# Fitting a minibinder to endonuclease V

The surface that this binder covers on bacterial endonuclease V is built around a helix with small, mostly nonpolar side chains, bordered by loops, a strand and part of another helix. The binder has 73 residues and meets this surface with its first two helices. All structures and outcomes here are computed predictions, and none comes from a measurement.

Target sequence: MVQERMRGQVVPHDDFGPVRRIAAVDAHFSESDNKTWAAVAEIDPVTLELTRSVLLWRPTVFPYVPGFLSFREVPAMVAALSLLPEPPDLLVVDGQGLAHPRRFGLACHLGVVTGLPAIGVAKSRLVGRYDEPGRERGSSSPMFHRRELVGVALRTRDGTNPLFVSVGHRVSLPTAVDLVLRFSPKWRLPEPIRLADAISRMHG

Starting binder: EPISREELRELARRLARQVKRIAEKFGPDAARYDLEAHISEFKRGIAPVAARDPELYRRMVREYLEVVERELR

Computed backbone of the complex, before any changes:
Amino acid sequence: MVQERMRGQVVPHDDFGPVRRIAAVDAHFSESDNKTWAAVAEIDPVTLELTRSVLLWRPTVFPYVPGFLSFREVPAMVAALSLLPEPPDLLVVDGQGLAHPRRFGLACHLGVVTGLPAIGVAKSRLVGRYDEPGRERGSSSPMFHRRELVGVALRTRDGTNPLFVSVGHRVSLPTAVDLVLRFSPKWRLPEPIRLADAISRMHG
Amino acid sequence: EPISREELRELARRLARQVKRIAEKFGPDAARYDLEAHISEFKRGIAPVAARDPELYRRMVREYLEVVERELR
Repeated sequence: MVQERMRGQVVPHDDFGPVRRIAAVDAHFSESDNKTWAAVAEIDPVTLELTRSVLLWRPTVFPYVPGFLSFREVPAMVAALSLLPEPPDLLVVDGQGLAHPRRFGLACHLGVVTGLPAIGVAKSRLVGRYDEPGRERGSSSPMFHRRELVGVALRTRDGTNPLFVSVGHRVSLPTAVDLVLRFSPKWRLPEPIRLADAISRMHG
Repeated sequence: EPISREELRELARRLARQVKRIAEKFGPDAARYDLEAHISEFKRGIAPVAARDPELYRRMVREYLEVVERELR
């Protein structure tokens, strides 16, 4: 199975150079336009300011085959990433990495397909048990599924629900946690994820 | 309803050009993944035709692949 072979390609350790360009990618279906939008937000990792954006749209190609295209978001995301002048040095993905039943979430998929370092940052838990982290920003708890460490429940903003951080590709879990905190200085969600979502919805 | 021939050709060209760009940016393995995904999605999208008119289905798949190959050259 293609996904099973790709799962074996995940590198769960730090294997990346200097990070000068980070990107998030998002996609959604706009019912009003009957189009799928994919958006990339590229930001400076120090200032967290948007340096480049990509918006790619596609009509829904097979309208009488409901749900078909909505399950194929990865090709749209990769297409949008391919429109950047240069590949980003790191992907911050709104979704799971290894914290997944098959240890192959969206962040792993994007990382393996593109070859890019990737971390998964999910708003909701998919698998894994954890003790509630402390209320203050920076508090965290390990997440275990079937006795395997799969991620970290991380408090990025005082008093908000934690985010669920997991390895995507070529970034270790401790490094991923540190980077997510750095990219989330004010809001619960990391800035690149917030910007990519806003861009993808502007045309829907 | 089935996709028109014009829509089929434009879809194939658009997706083939995308595959070429992905090869340039992320290499041949990424491009192969993307190409295989597009072929699979096309076949699934026209799968209802296979039950009703198997010869039309085969012609649609053949035409799609021919356009993709021409563009990938």

Each round edits the template, meaning the best design so far, and is compared with it. Edited residues always belong to the binder.

## Along the central target helix

Round 1. Binder D34, on helix 2, only grazes target P75. What does D34Y do?

Result: The variant is a better predicted binder and becomes the template. Y34 rests against target P75 and A79, although binder R21 loses its hydrogen bond to target S82. An aromatic ring probably suits this nonpolar patch better than a carboxylate, which is costly to take out of water.

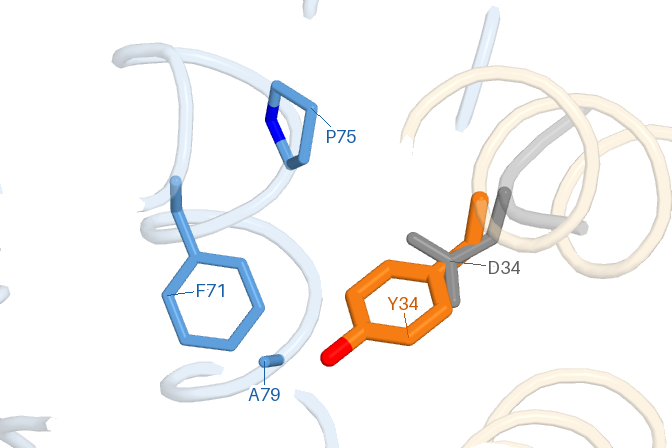
D34Y beside target F71, P75 and A79, with the old side chain gray, the new one orange and target residues blue. Only one of the repeated predictions is pictured each time, with dashes for its possible hydrogen bonds; the discussion ignores those that don't recur across predictions.

Round 2. I22, on binder helix 1, lies against target V78, while G45, on helix 2, brushes target V65. How does I22L+G45A fare?

Result: It is a far poorer predicted binder, with no reliable placement on the target, and the template stays. Both edits look mild, one moving a branch point and the other adding a methyl group, and this round alone cannot separate their effects.

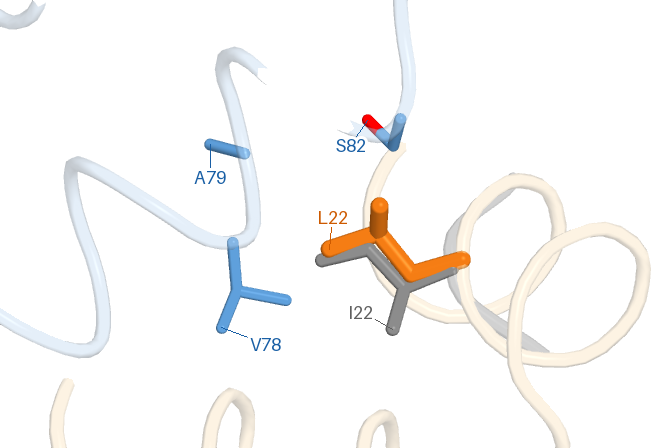
I22L overlaid on the template's pose, near target V78, A79 and S82.

Round 3. What happens with G45A alone, where glycine just reaches target V65?

Result: Predicted binding is about the same, and the edit is not kept. A45 meets target F62 and binder R44 meets target F68, while binder L11 leaves target V61. Since the methyl is tolerated, I22L is the likely cause of the previous loss.

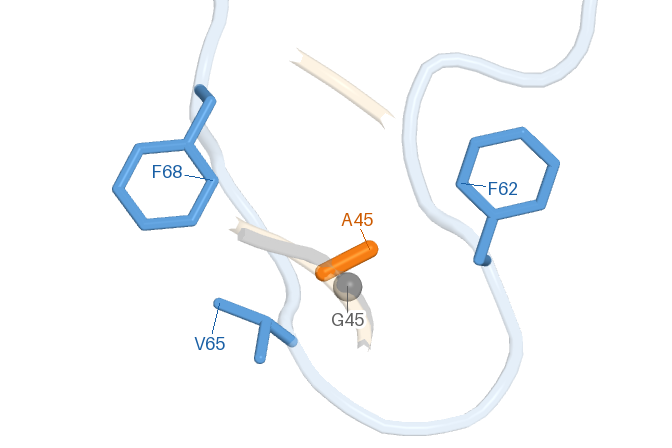
G45A with target F62, V65 and F68.

## The end of that helix and the adjoining loop

Round 4. K25, on binder helix 1, touches target S82 and hydrogen-bonds to the backbone of S82 and L84. What follows from K25E?

Result: The variant is predicted to bind far more weakly, has no dependable pose and is dropped. Backbone carbonyls at the end of a helix tend to favor a positive charge nearby, so a carboxylate is plausibly repelled where lysine is welcome.

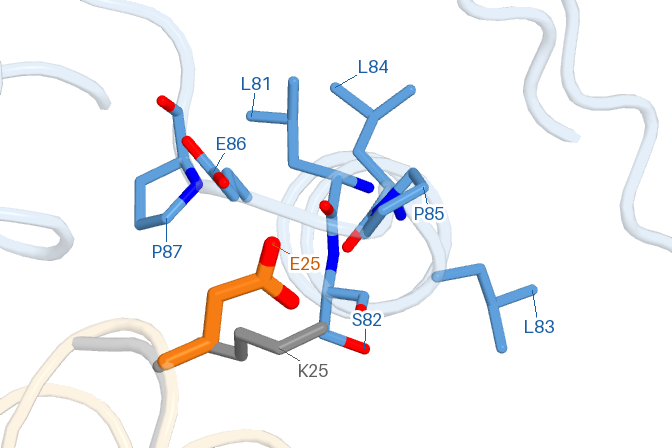
K25E overlaid on the template's pose, beside target L81 through P87.

Round 5. Binder K25 has those same backbone bonds, and E41, on helix 2, makes faint contact with target R72. What is the effect of K25D+E41P?

Result: The predicted effect is strongly negative, with no trustworthy pose, and neither edit is kept. Aspartate may repeat the charge mismatch, and proline may disrupt helix 2, since it lacks the backbone NH used in helical hydrogen bonds.

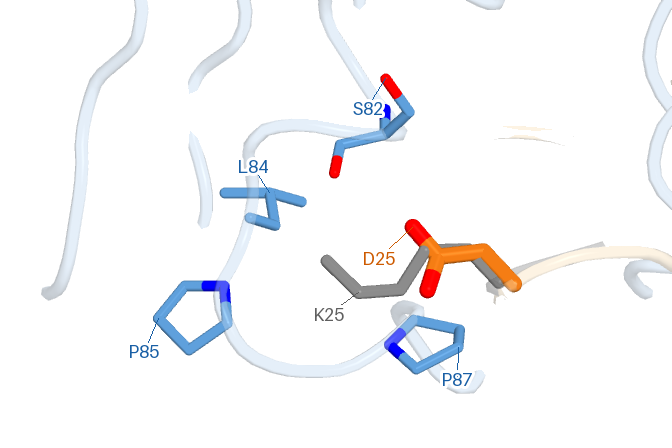
K25D overlaid on the template's pose, with target S82, L84, P85 and P87.

Round 6. F26, on binder helix 1, sits among target V78, L81, S82, P87, T114 and L116. How does F26L compare?

Result: This design is predicted to bind more tightly, so F26L joins D34Y in the template. L26 touches only target V78, L81 and S82. Binder R21 regains its hydrogen bond to target S82, K25 moves its backbone bonding to target P85, and A30 leaves target V113. The smaller hydrophobic side chain may let helix 1 settle more comfortably, even though it touches less.

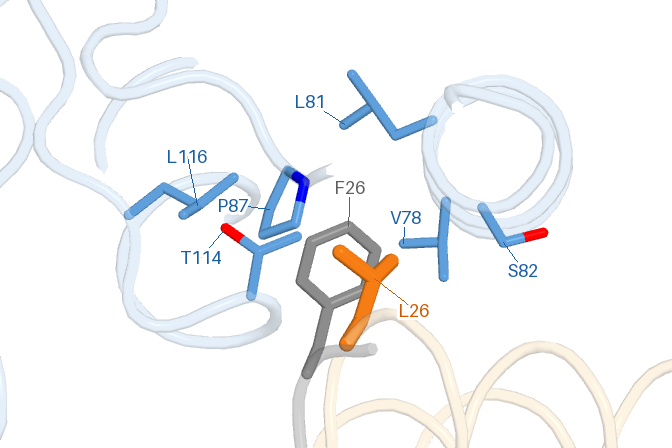
F26L among target V78, L81, S82, P87, T114 and L116.

Round 7. Binder I22 still leans on target V78. What does I22W bring?

Result: A much poorer predicted binder, which cannot be placed with confidence and is discarded. Taken with the leucine variant, this suggests a snug site that has little room for bulk farther out along the side chain.

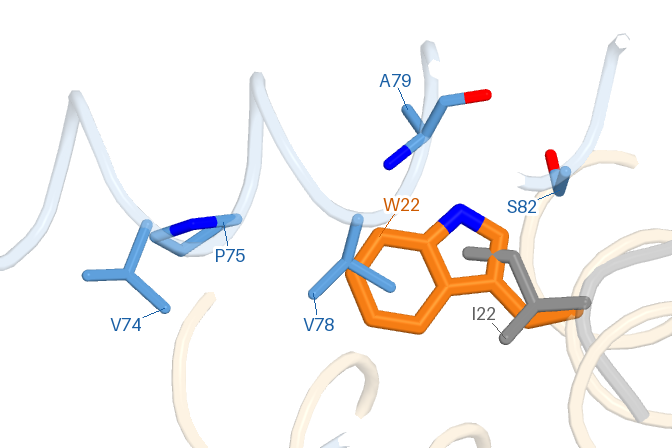
I22W overlaid on the template's pose, facing target V74, P75, V78, A79 and S82.

Round 8. Binder K25 now touches target S82 and bonds to the backbone of P85. How does K25Y turn out?

Result: Predicted binding is far weaker, and lysine stays. Yet Y25 hydrogen-bonds to the backbone of target L81, L84 and E86 and lies along that loop. Meanwhile binder L26 leaves target V78, L81 and S82 for P87 and T114. The new contacts apparently fail to make up for the lost charge and the displaced leucine.

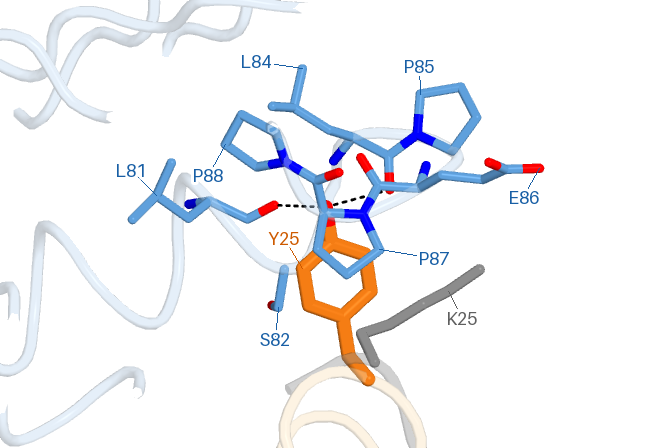
K25Y beside target L81, S82 and L84 through P88.

Round 9. On binder helix 1, R21 bonds to target S82 and touches L83, while L26 contacts target V78, L81 and S82. What comes of R21V+L26V?

Result: The pair has a large negative predicted effect and is set aside. V21 scarcely reaches target S82, and V26 touches target S82 and T114. Binder K25 loses its backbone bond and Y34 leaves target A79, though a few contacts appear elsewhere. Valine may be too short at one or both positions.

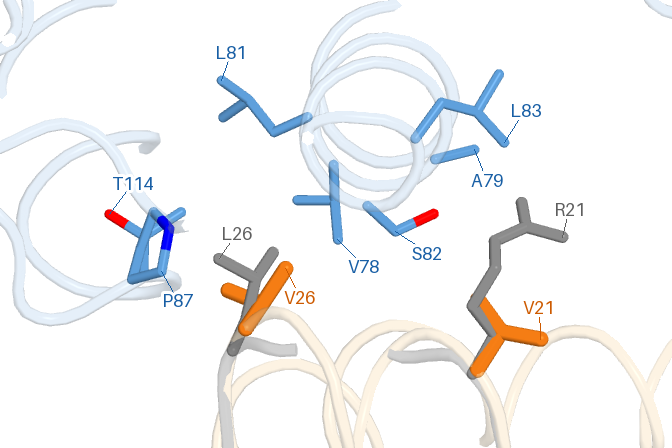
R21V+L26V with target V78, A79, L81, S82, L83, P87 and T114.

## Where the target helices meet

Round 10. Binder I22 contacts target V78, and D29, on helix 2, lightly touches target V113. Where does I22V+D29S leave the design?

Result: Predicted binding is essentially unchanged, and the template stands. V22 keeps the contact with target V78, which binder Y34 now shares, and S29 remains marginal. Valine branches at the beta carbon, as isoleucine does, which may be why it fits where leucine and tryptophan seem not to.

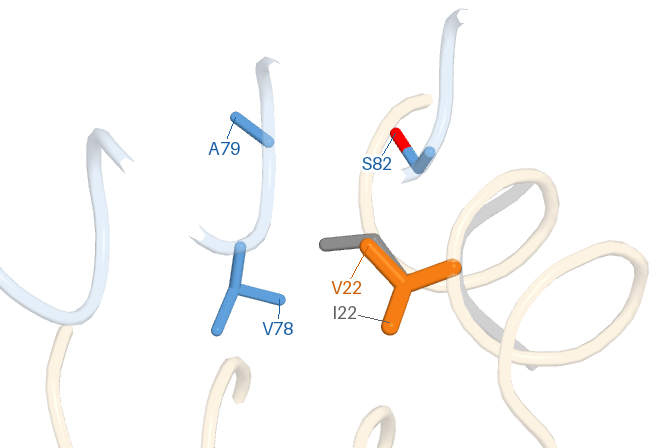
I22V near target V78, A79 and S82.

Round 11. Binder K25 meets target S82 and the P85 backbone. Y33, on helix 2, lies against target V74, P75, H109 and V113 and hydrogen-bonds to H109. What does K25L+Y33F do?

Result: The variant is predicted to bind much more weakly, lacks a reliable pose and is not kept. One edit removes a charge and the other a hydroxyl, and from this pair alone either could be responsible.

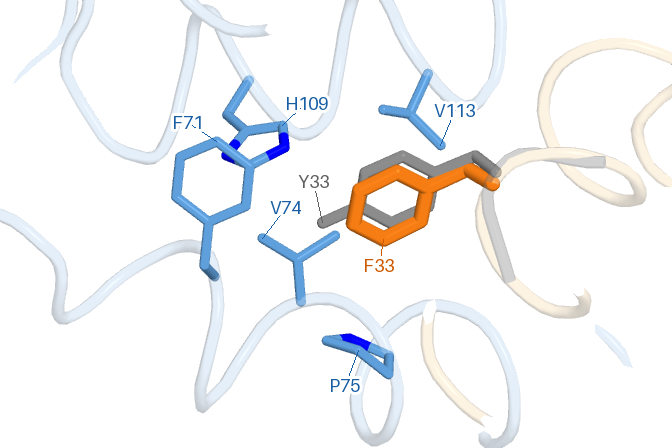
Y33F with target F71, V74, P75, H109 and V113.

Round 12. What about Y33F alone, which removes the hydroxyl bonded to target H109?

Result: The predicted effect is neutral, so tyrosine remains. F33 keeps the ring's packing partners and adds target V78. The ring therefore seems to matter more than the hydrogen bond, and K25L becomes the likely source of the loss in round 11.

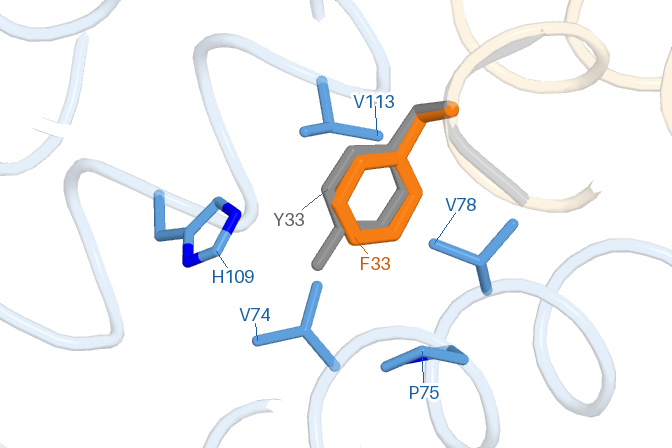
Y33F among target V74, P75, V78, H109 and V113.

## The central helix and its flanks

Round 13. Binder I22 rests on target V78, while E41 now skims target T60 and F62. How does I22L+E41M perform?

Result: It is a far poorer predicted binder, with no convincing placement, and the template holds. E41M is not tested alone, but the outcome echoes round 2 and again points to the shape of leucine at position 22.

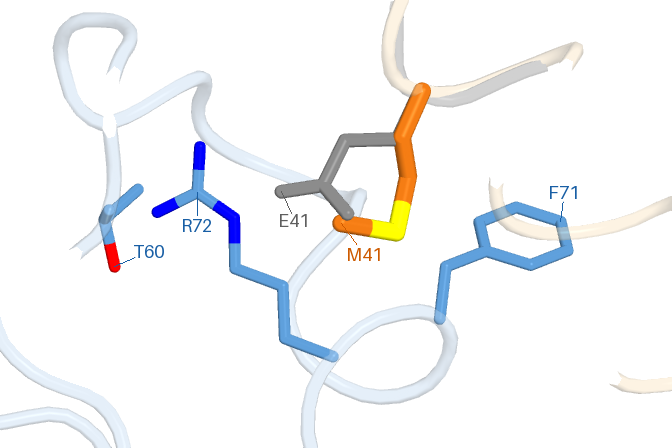
E41M overlaid on the template's pose, near target T60, F71 and R72.

Round 14. Binder L26 sits against target V78, L81 and S82, and binder Y34 covers target P75 and A79. What is the effect of L26K+Y34F?

Result: The prediction is sharply negative, no dependable pose emerges, and both edits are dropped. Putting a charge on a largely hydrophobic patch is a plausible cause, though the loss of the Y34 hydroxyl could also contribute.

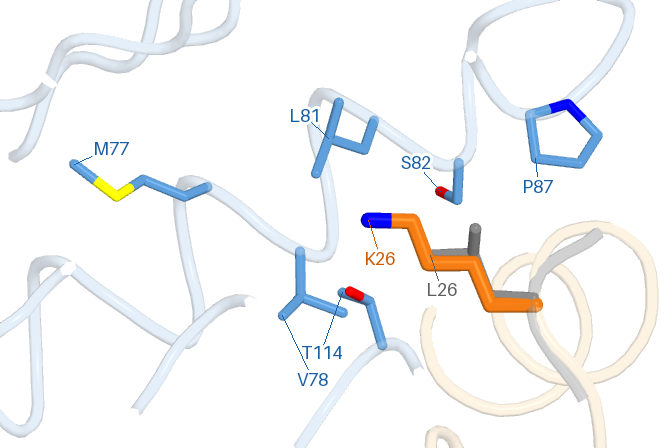
L26K overlaid on the template's pose, with target M77, V78, L81, S82, P87 and T114.

Round 15. On binder helix 2, H38 touches target P75, and K43 has no lasting contact with the target. What happens with H38S+K43L?

Result: The design is predicted to bind more tightly, and both edits enter the template. S38 hydrogen-bonds to R58 on the target's strand, and binder Y34 now lies against that arginine too. L43 still has no steady partner, while binder L26 and Y33 lose packing against target V78 and H109, respectively. Serine may make room for R58, and leucine may steady the binder's helix, but neither edit can be credited alone.

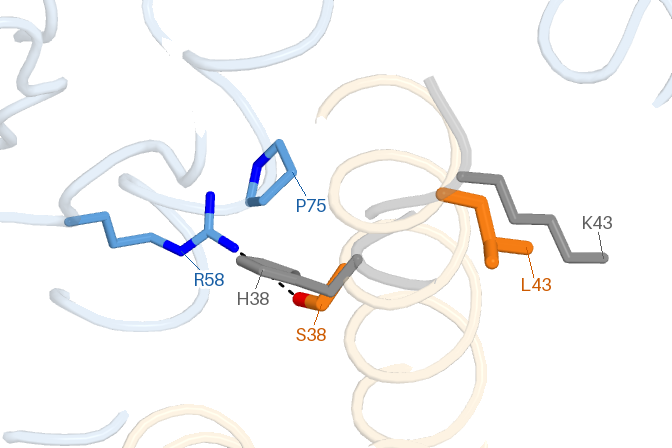
H38S+K43L with target R58 and P75.

Round 16. Binder R21 now lies across target S82 and L83. How does R21I compare?

Result: Predicted binding stays about level, and the edit is not adopted. I21 retains the contact with target S82. Binder Q18 gains a contact with target A79 and a hydrogen bond to S82, while binder K25 loses its bond to target P85. These changes may offset each other, and that particular lysine bond appears dispensable.

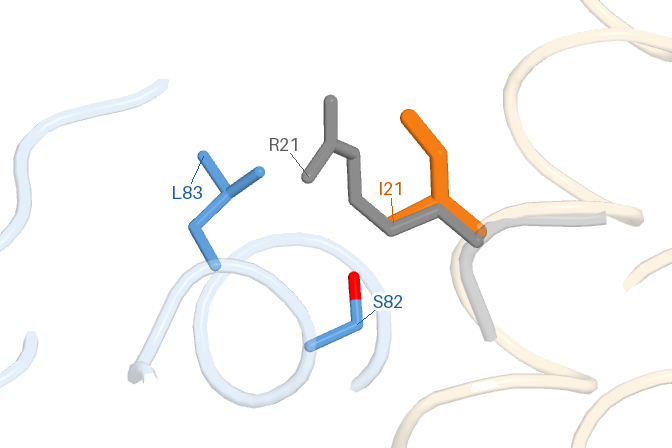
R21I beside target S82 and L83.

## The whole interface

The best design comes from round 15 and carries F26L+D34Y+H38S+K43L. It is a far better predicted binder than the start, and its interface is modelled with confidence.

Final binder: EPISREELRELARRLARQVKRIAEKLGPDAARYYLEASISEFLRGIAPVAARDPELYRRMVREYLEVVERELR

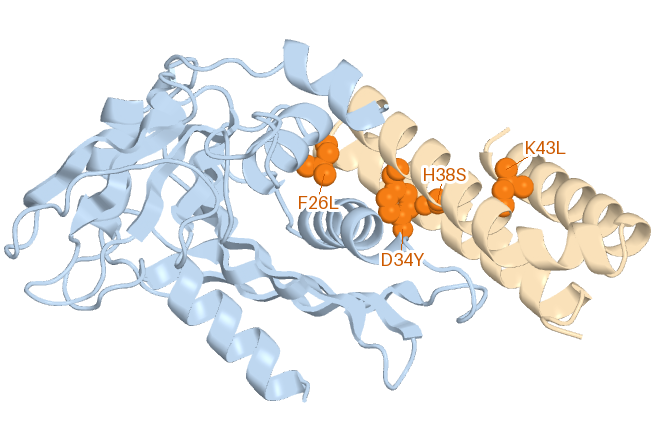
The final complex, with the target pale blue, the binder pale orange and side chains that differ from the start as orange spheres.

On binder helix 1, the predictions favor a compact, beta-branched residue at 22, either isoleucine or valine, against target V78. At 26 they prefer leucine to phenylalanine beside target L81 and S82. At 25 they favor lysine, probably for its flexible reach and positive charge near the loop's carbonyls.

On helix 2, they favor aromatic rings: tyrosine or phenylalanine at 33 over target V74, P75 and V113, and tyrosine at 34 over target P75 and A79. Serine at 38 is favored together with leucine at 43. In that design, target R58 hydrogen-bonds to binder Y34 and S38 and forms a salt bridge with binder E41. Binder positions 21, 29 and 45 appear more forgiving, accepting isoleucine, serine and alanine, respectively.

The predictions argue against leucine or tryptophan at 22, and against acidic residues, tyrosine or leucine at 25. Lysine or valine at 26 and proline within helix 2 also look unfavorable, although each is seen only alongside another edit.